Engineer: The target is the STAS/SEC14 domain-containing protein from an Anaerolineaceae bacterium.

Target sequence: MSIQVFFNEEDQIIESHLDEPFDWSIIERMVPQLSHQILERQCRRILLDFRGANLHLSTFNVYATPQKLAEEFKKLGIDIRSLKRALIFMPDDGDYRFLETVSINQAQTLRIFFDEEMAKAWLTGKKFSGKG

Starting minibinder: NLEEIEKEAERIVEEIARKVLEILKKGGSFSDAFNAVDEIVDKIPNVDVKEIVAQKAVEIMKEFERLLEELKQ

Structure prediction before any mutation:
Amino acid sequence: MSIQVFFNEEDQIIESHLDEPFDWSIIERMVPQLSHQILERQCRRILLDFRGANLHLSTFNVYATPQKLAEEFKKLGIDIRSLKRALIFMPDDGDYRFLETVSINQAQTLRIFFDEEMAKAWLTGKKFSGKG
Amino acid sequence: NLEEIEKEAERIVEEIARKVLEILKKGGSFSDAFNAVDEIVDKIPNVDVKEIVAQKAVEIMKEFERLLEELKQ
């Protein structure tokens, strides 16, 4: 079991890195840790890194995951619509655009990335500088 | 047509419900049920049927979760 949730002082964001196969119970463990950081740090900018989770976006989990997250946050008094979330996945042939559409239709601020630096730039409102 | 799509979705939703109950009876985890449902939905070739089934399957998983919570109390 390897879920790392911490506040990044430099970027002023909350980071969650999943390094185990995804299952539904992970949401129940991850949300309390995120909620603690959200409330303690008064920070609603969240990076969710799923690259280590072997998660393939499917039609079912695209519909199921946003609803489960919303319910778990609600149990802890947090409206998921108040959060800005950047999700990082490995590139694949999954329905990641569909996930964005479903989440936006539920008034959630969420965007999918394949690059950590781009995700952080979006979360913080900074332009990608491009050192190359 | 829409009526045929809905009838096909209903057949698959019933398959999902039976599978989830089977997992519950054998003492399977919520994750076991989630993965089984995901496999069934992923194999549906018709996009319209798949989307209907996926949405209804979420409701089945919510009921499964409620049943598990009742067992803990």

Analyst: Every structure, gain, loss and neutral effect here is computed rather than measured.

Engineer: The first trial is F34Y, in the binder's second helix. The starting design has no reliable placement, so F34's contacts are unknown. Is predicted complex formation favoured or disfavoured?

Analyst: Favoured, and this becomes the running best. Y34 rests against target W24, F60 and K68. Tyrosine keeps the aromatic ring and adds a hydroxyl, which may suit the polar edge of an aromatic patch.

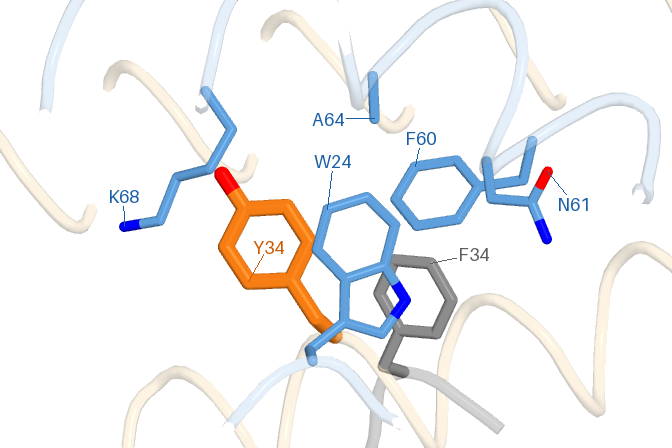
F34Y with target W24, F60 and K68, showing the old side chain gray, the new one orange and target residues blue. Throughout, dashed lines are the polar contacts of just the one model drawn; only those that persist from model to model count as bonds in the text.

Engineer: Next are D42K, K56Q and I60V. Only binder D42 has a steady contact, a hydrogen bond to target H56. What happens to predicted affinity?

Analyst: It hardly moves, so the running best stays. K42 lies against target S58, while Q56 and V60 make no lasting contact. The H56 bond appears dispensable.

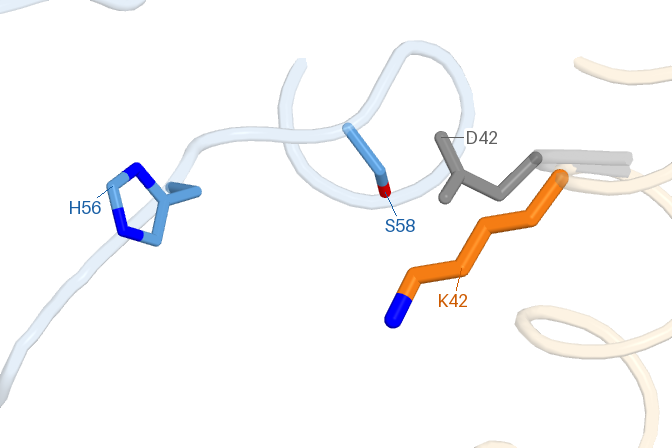
D42K with target H56 and S58.

Engineer: Now D38F, E51L and A54Y. Binder D38 hydrogen-bonds to target S58 and N61 and touches F60; E51 touches and hydrogen-bonds to target Y63; A54 meets target T59. True or false: modelled binding changes very little.

Analyst: False; it deteriorates sharply, and the substitutions are dropped. No reliable complex emerges. Lost hydrogen bonds or crowding by the new rings could be responsible.

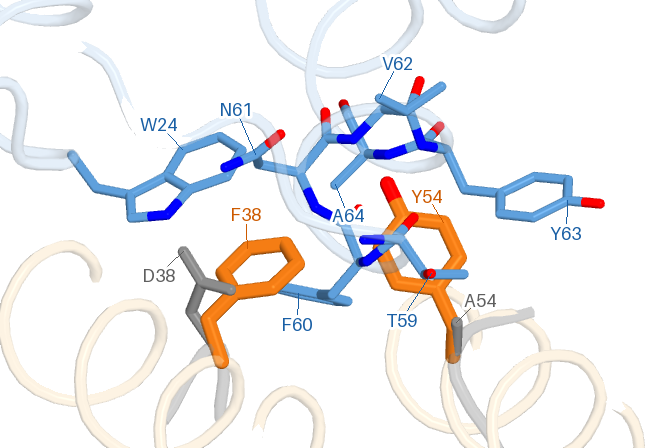
A54Y and D38F, laid onto the earlier design's pose, with target T59, F60, N61 and Y63.

Engineer: Binder A57 touches target F60, and E69 forms a salt bridge with target K75. By your estimate, do A57K and E69R strengthen, weaken or preserve binding?

Analyst: They weaken it greatly, by this estimate, and neither is kept. The binder's placement becomes uncertain. A long, charged lysine may fit poorly beside target F60, and arginine could repel target K75.

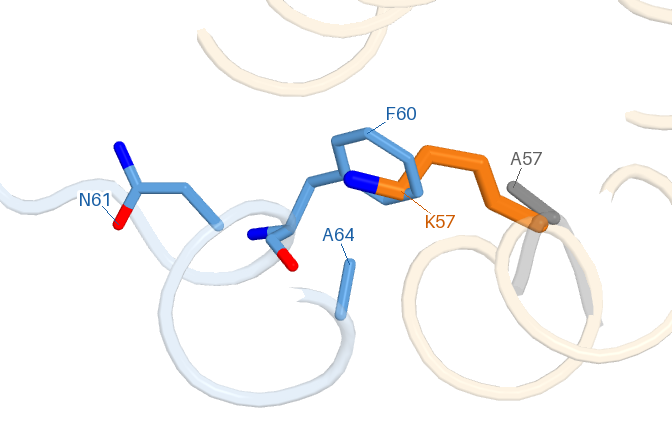
A57K, overlaid on the earlier design's pose, with target F60, N61 and A64.

Engineer: Take A54I, Q55F and K62H. Binder A54 touches target T59, Q55 touches target Y63, and K62 hydrogen-bonds to target Q67. Is complex formation predicted to be favoured or disfavoured?

Analyst: Strongly disfavoured, with no dependable binding arrangement, so the running best stands. Extra bulk at binder positions 54 and 55 may hold the third helix away from the target, though no single substitution can be blamed.

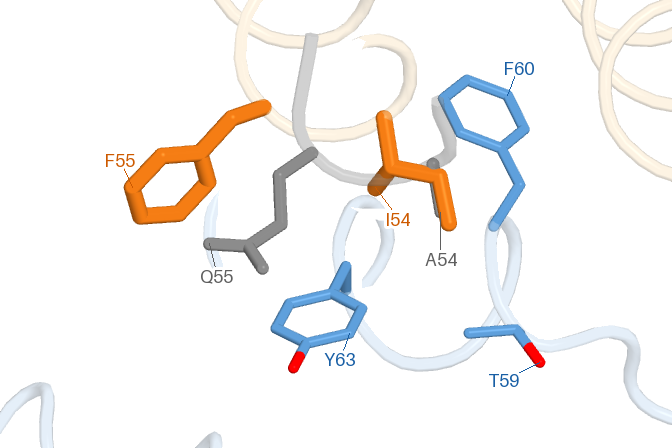
A54I and Q55F with target T59, F60 and Y63.

Engineer: Binder S31 touches target W24 and S25, hydrogen-bonding to the S25 backbone and E28. Binder K62 and E69 pair with target Q67 and K75. What do S31K, K62G and E69D do to computed affinity?

Analyst: They leave it about the same and are not carried forward. K31 forms a salt bridge with target D23, G62 has no steady contact, and D69 only grazes target K75. Binder Y34 trades target K68 for a hydrogen bond to N61, and binder N35 loses target W24. Gains may offset losses, or the lost contacts may matter little.

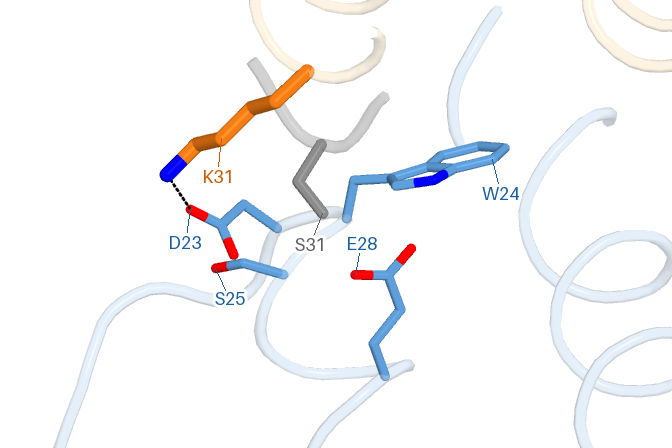
S31K with target D23, W24, S25 and E28.

Engineer: E51Q alone changes the glutamate that touches and hydrogen-bonds to target Y63. True or false: predicted binding differs very little from the running best.

Analyst: True, so E51 stays. Q51 just brushes target T59, Y63 and F98, and binder D38 loses its bond to target N61. Neither the charge at position 51 nor its hydrogen bond seems essential.

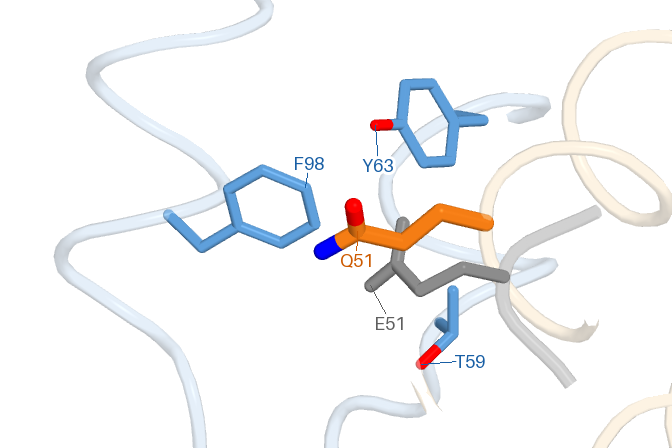
E51Q with target T59, Y63 and F98.

Engineer: Now S31N and D42E. Binder S31 contacts target W24, S25 and E28, and D42 bonds to target H56. Would you estimate stronger, weaker or preserved binding?

Analyst: Stronger, by this estimate, and both join F34Y in the running best. N31 touches target D23 and hydrogen-bonds to the W24 backbone, while E42 skims target H56, S58 and T59. Binder Y34 loses target K68, and N35 loses target W24. Asparagine's amide reaches farther than serine's hydroxyl and may suit this site better, but its effect cannot be separated from D42E.

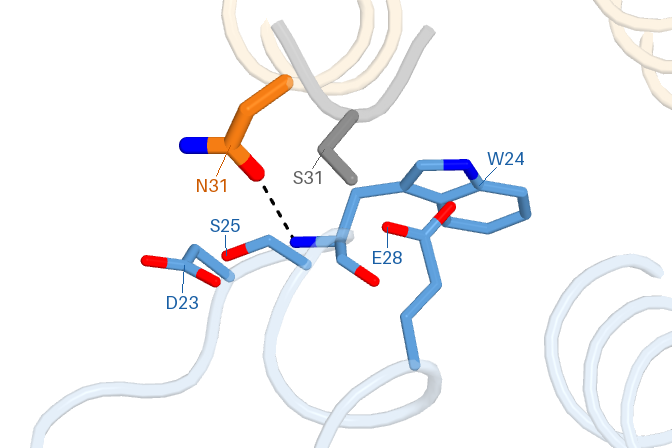
S31N with target D23, W24, S25 and E28.

Engineer: Binder Y34 sits against target W24 and F60, K62 bonds to target Q67 and salt-bridges E71, and R66 has no steady partner. Do Y34E, K62R and R66N favour or disfavour the modelled complex?

Analyst: They disfavour it heavily and are discarded. No trustworthy placement remains. The likeliest cause is exchanging a ring for a negative charge against aromatic residues, although the other substitutions may contribute.

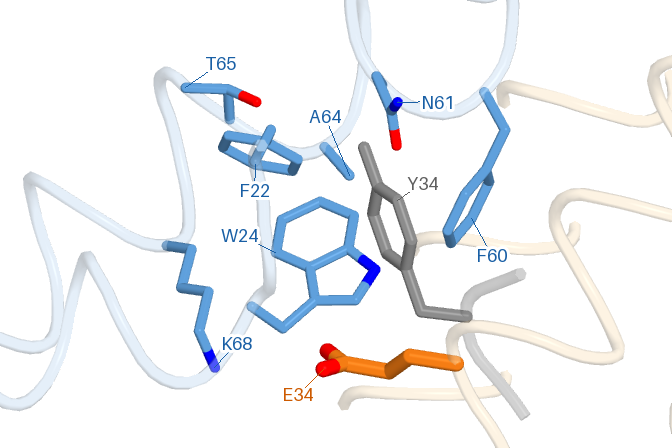
Y34E with target W24, F60, N61 and K68.

Engineer: Binder E65 forms a salt bridge with target K68 but lies near the target's acidic E28, E71 and E72. What does E65D do to expected affinity?

Analyst: It reduces it, so E65 stays. D65 scarcely reaches target K68, and binder N31 loses its contacts with target D23 and W24. Aspartate has the same charge but is one carbon shorter, which suggests that reach matters here.

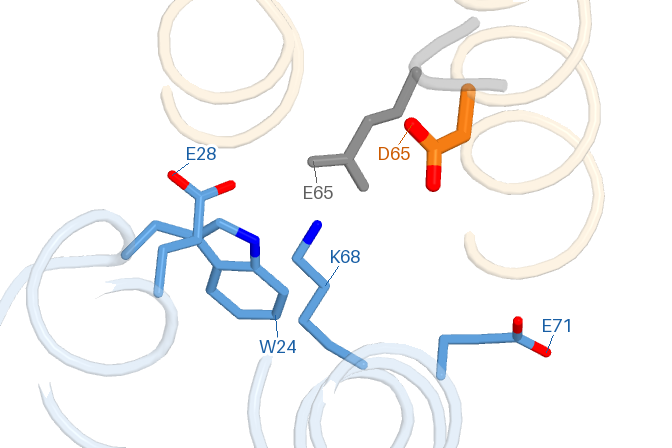
E65D with target E28, K68 and E71.

Engineer: Next are E6L, F30M and V47P. Binder E6 and V47 have no steady target contact, and F30 only brushes target W24. True or false: computed binding changes very little.

Analyst: False; it improves greatly, and all three enter the running best. P47 rests against target R97, while L6 and M30 make no lasting contact. Binder E42 also comes near the like-charged target D92. Proline may steady the start of the third helix, but no substitution is isolated, and the contacts hardly explain so large a gain.

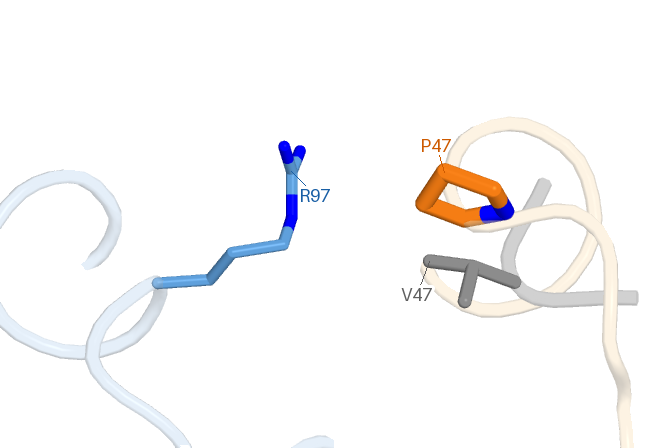
V47P with target R97.

Engineer: Binder N31 now hydrogen-bonds to target D23 and the W24 backbone, P47 meets target R97, and K62 touches target Q67 and salt-bridges E71. Do you estimate that N31H, P47L and K62Q strengthen, weaken or preserve binding?

Analyst: They weaken it markedly, by this estimate, and are set aside. H31 shifts to touching target W24 and S25 and bonding to E28. L47 and Q62 only graze target R97 and Q67, respectively. These losses apparently outweigh new contacts from binder Q55 to target Y63 and binder M61 to target F60.

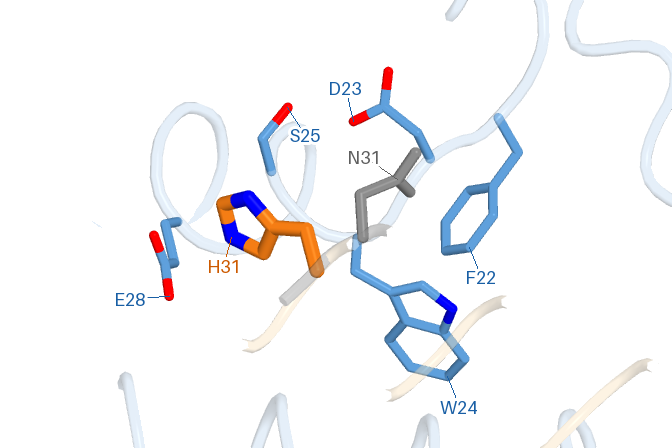
N31H with target D23, W24, S25 and E28.

Engineer: Consider N31S, V37A and E51T. Binder N31 bonds to target D23 and W24, V37 touches target F60, and E51 bonds to target Y63. Is predicted complex formation favoured or disfavoured?

Analyst: Strongly disfavoured; the running best is unchanged. S31 returns to target W24 and S25, A37 still meets target F60, and T51 touches target Y63 without a hydrogen bond. Binder Y34 regains target K68, but K62 loses target E71. The smaller side chains may together loosen the fit.

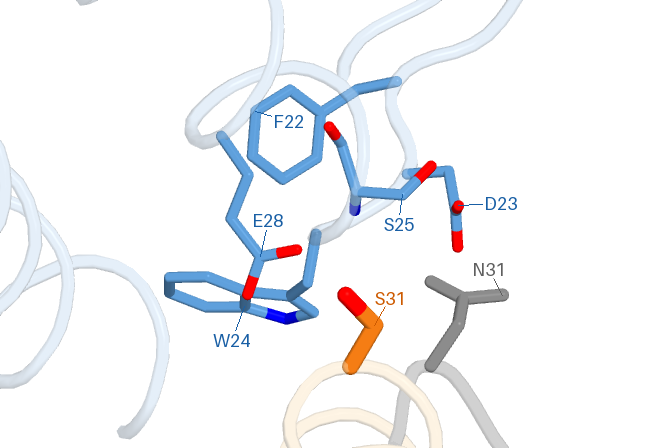
N31S with target D23, W24 and S25.

Engineer: Binder E42 touches target S58 and hydrogen-bonds to the T59 backbone, K50 lies against target T59, and Q55 against target Y63. What do E42I, K50F and Q55E do to modelled affinity?

Analyst: They reduce it severely, leaving no reliable complex, and none is kept. Isoleucine's side chain cannot make that hydrogen bond, and a rigid ring or new charge may fit poorly along the target's helix.

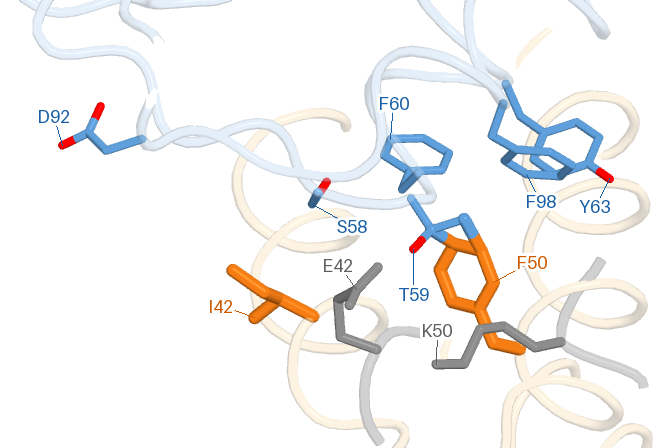
E42I and K50F with target S58, T59, Y63 and D92.

Engineer: Q55N alone shortens the binder side chain resting on target Y63. True or false: predicted binding changes very little.

Analyst: True, and Q55 stays. N55 still lies against target Y63, so either neutral amide seems adequate.

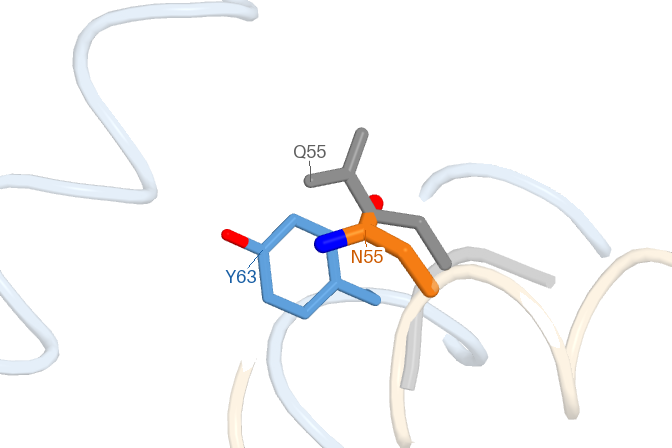
Q55N with target Y63.

Engineer: Binder D38, E42 and E51 hydrogen-bond to target S58, the T59 backbone and Y63, respectively. What is your estimate for D38M, E42I and E51P: stronger, weaker or preserved binding?

Analyst: Far weaker, by this estimate, so they are dropped. The binder has no convincing placement. Removing these carboxylates together probably strips away bonds that orient it, and proline at 51 could distort the third helix.

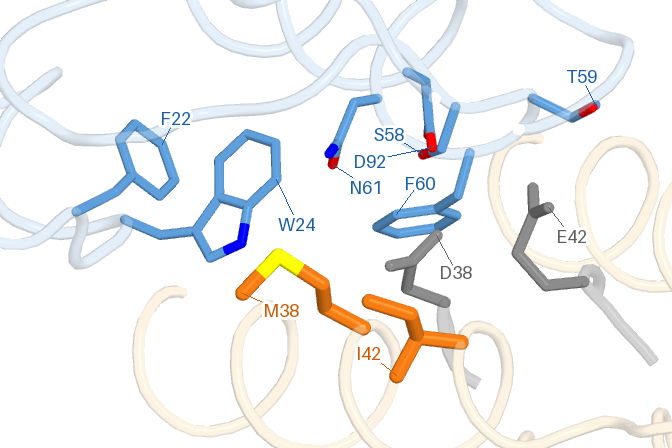
D38M and E42I with target S58, T59, F60 and D92.

Engineer: Binder K50 touches target T59, and V58 nestles among target F60, Y63, A64 and Q67. Do K50L and V58Y favour or disfavour computed complex formation?

Analyst: They disfavour it greatly, with no dependable arrangement, and the running best holds. Tyrosine is probably too large for valine's niche, though K50L may share responsibility.

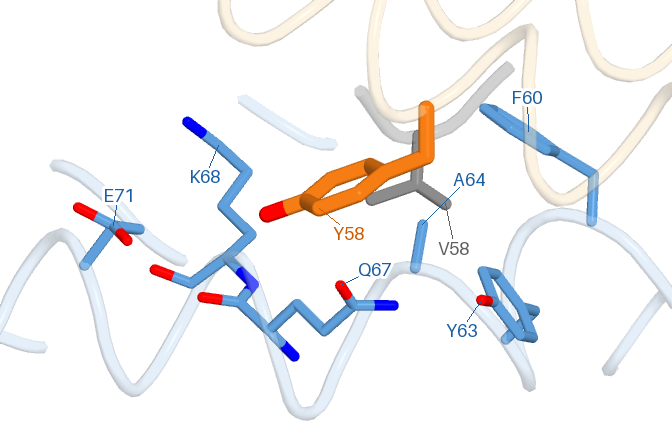
V58Y with target F60, Y63, A64 and Q67.

Engineer: Which design is best overall?

Analyst: The one carrying E6L, F30M, S31N, F34Y, D42E and V47P. It has a confidently modelled interface and is predicted to bind far better than the start.

Final sequence: NLEEILKEAERIVEEIARKVLEILKKGGSMNDAYNAVDEIVEKIPNPDVKEIVAQKAVEIMKEFERLLEELKQ

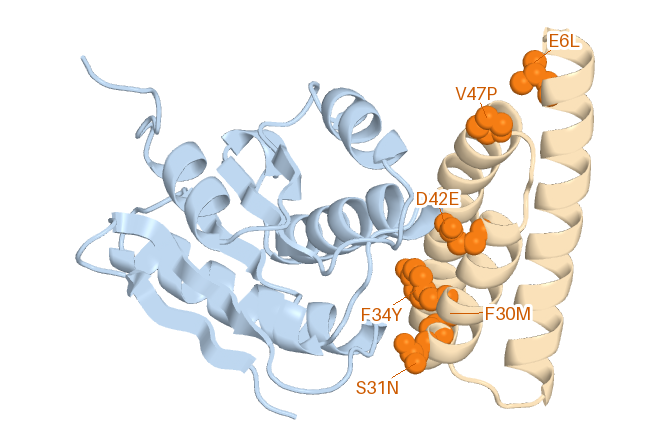
The final complex, with the target pale blue, the binder pale orange and side chains that differ from the start as orange spheres.

Engineer: What does this target want from a binder?

Analyst: The predictions favour a close fit around target F60, supplied by binder Y34, V37, V41, A57 and V58, with Y34 also covering target W24. Tyrosine at 34 is the only gain traced to a single substitution. Binder K50 and A54 meet target T59, and positions 54, 57 and 58 appear to need compact side chains.

Around that core, they favour polar partners with enough reach: binder N31 for target D23 and W24, D38 and E42 for target S58 and T59, and glutamate over aspartate at 65 for target K68. Binder P47 beside target R97 belongs to a strongly favoured combination. Near target Y63, glutamate or glutamine serves at 51, and glutamine or asparagine at 55. Binder K62 pairs with target E71, although one combination tolerates its loss.

The predictions argue against bulk at 54, 57 and 58, an acid at 34, and nonpolar replacements at 38, 42 and 50. Those warnings come from grouped substitutions, so each position's share remains an inference.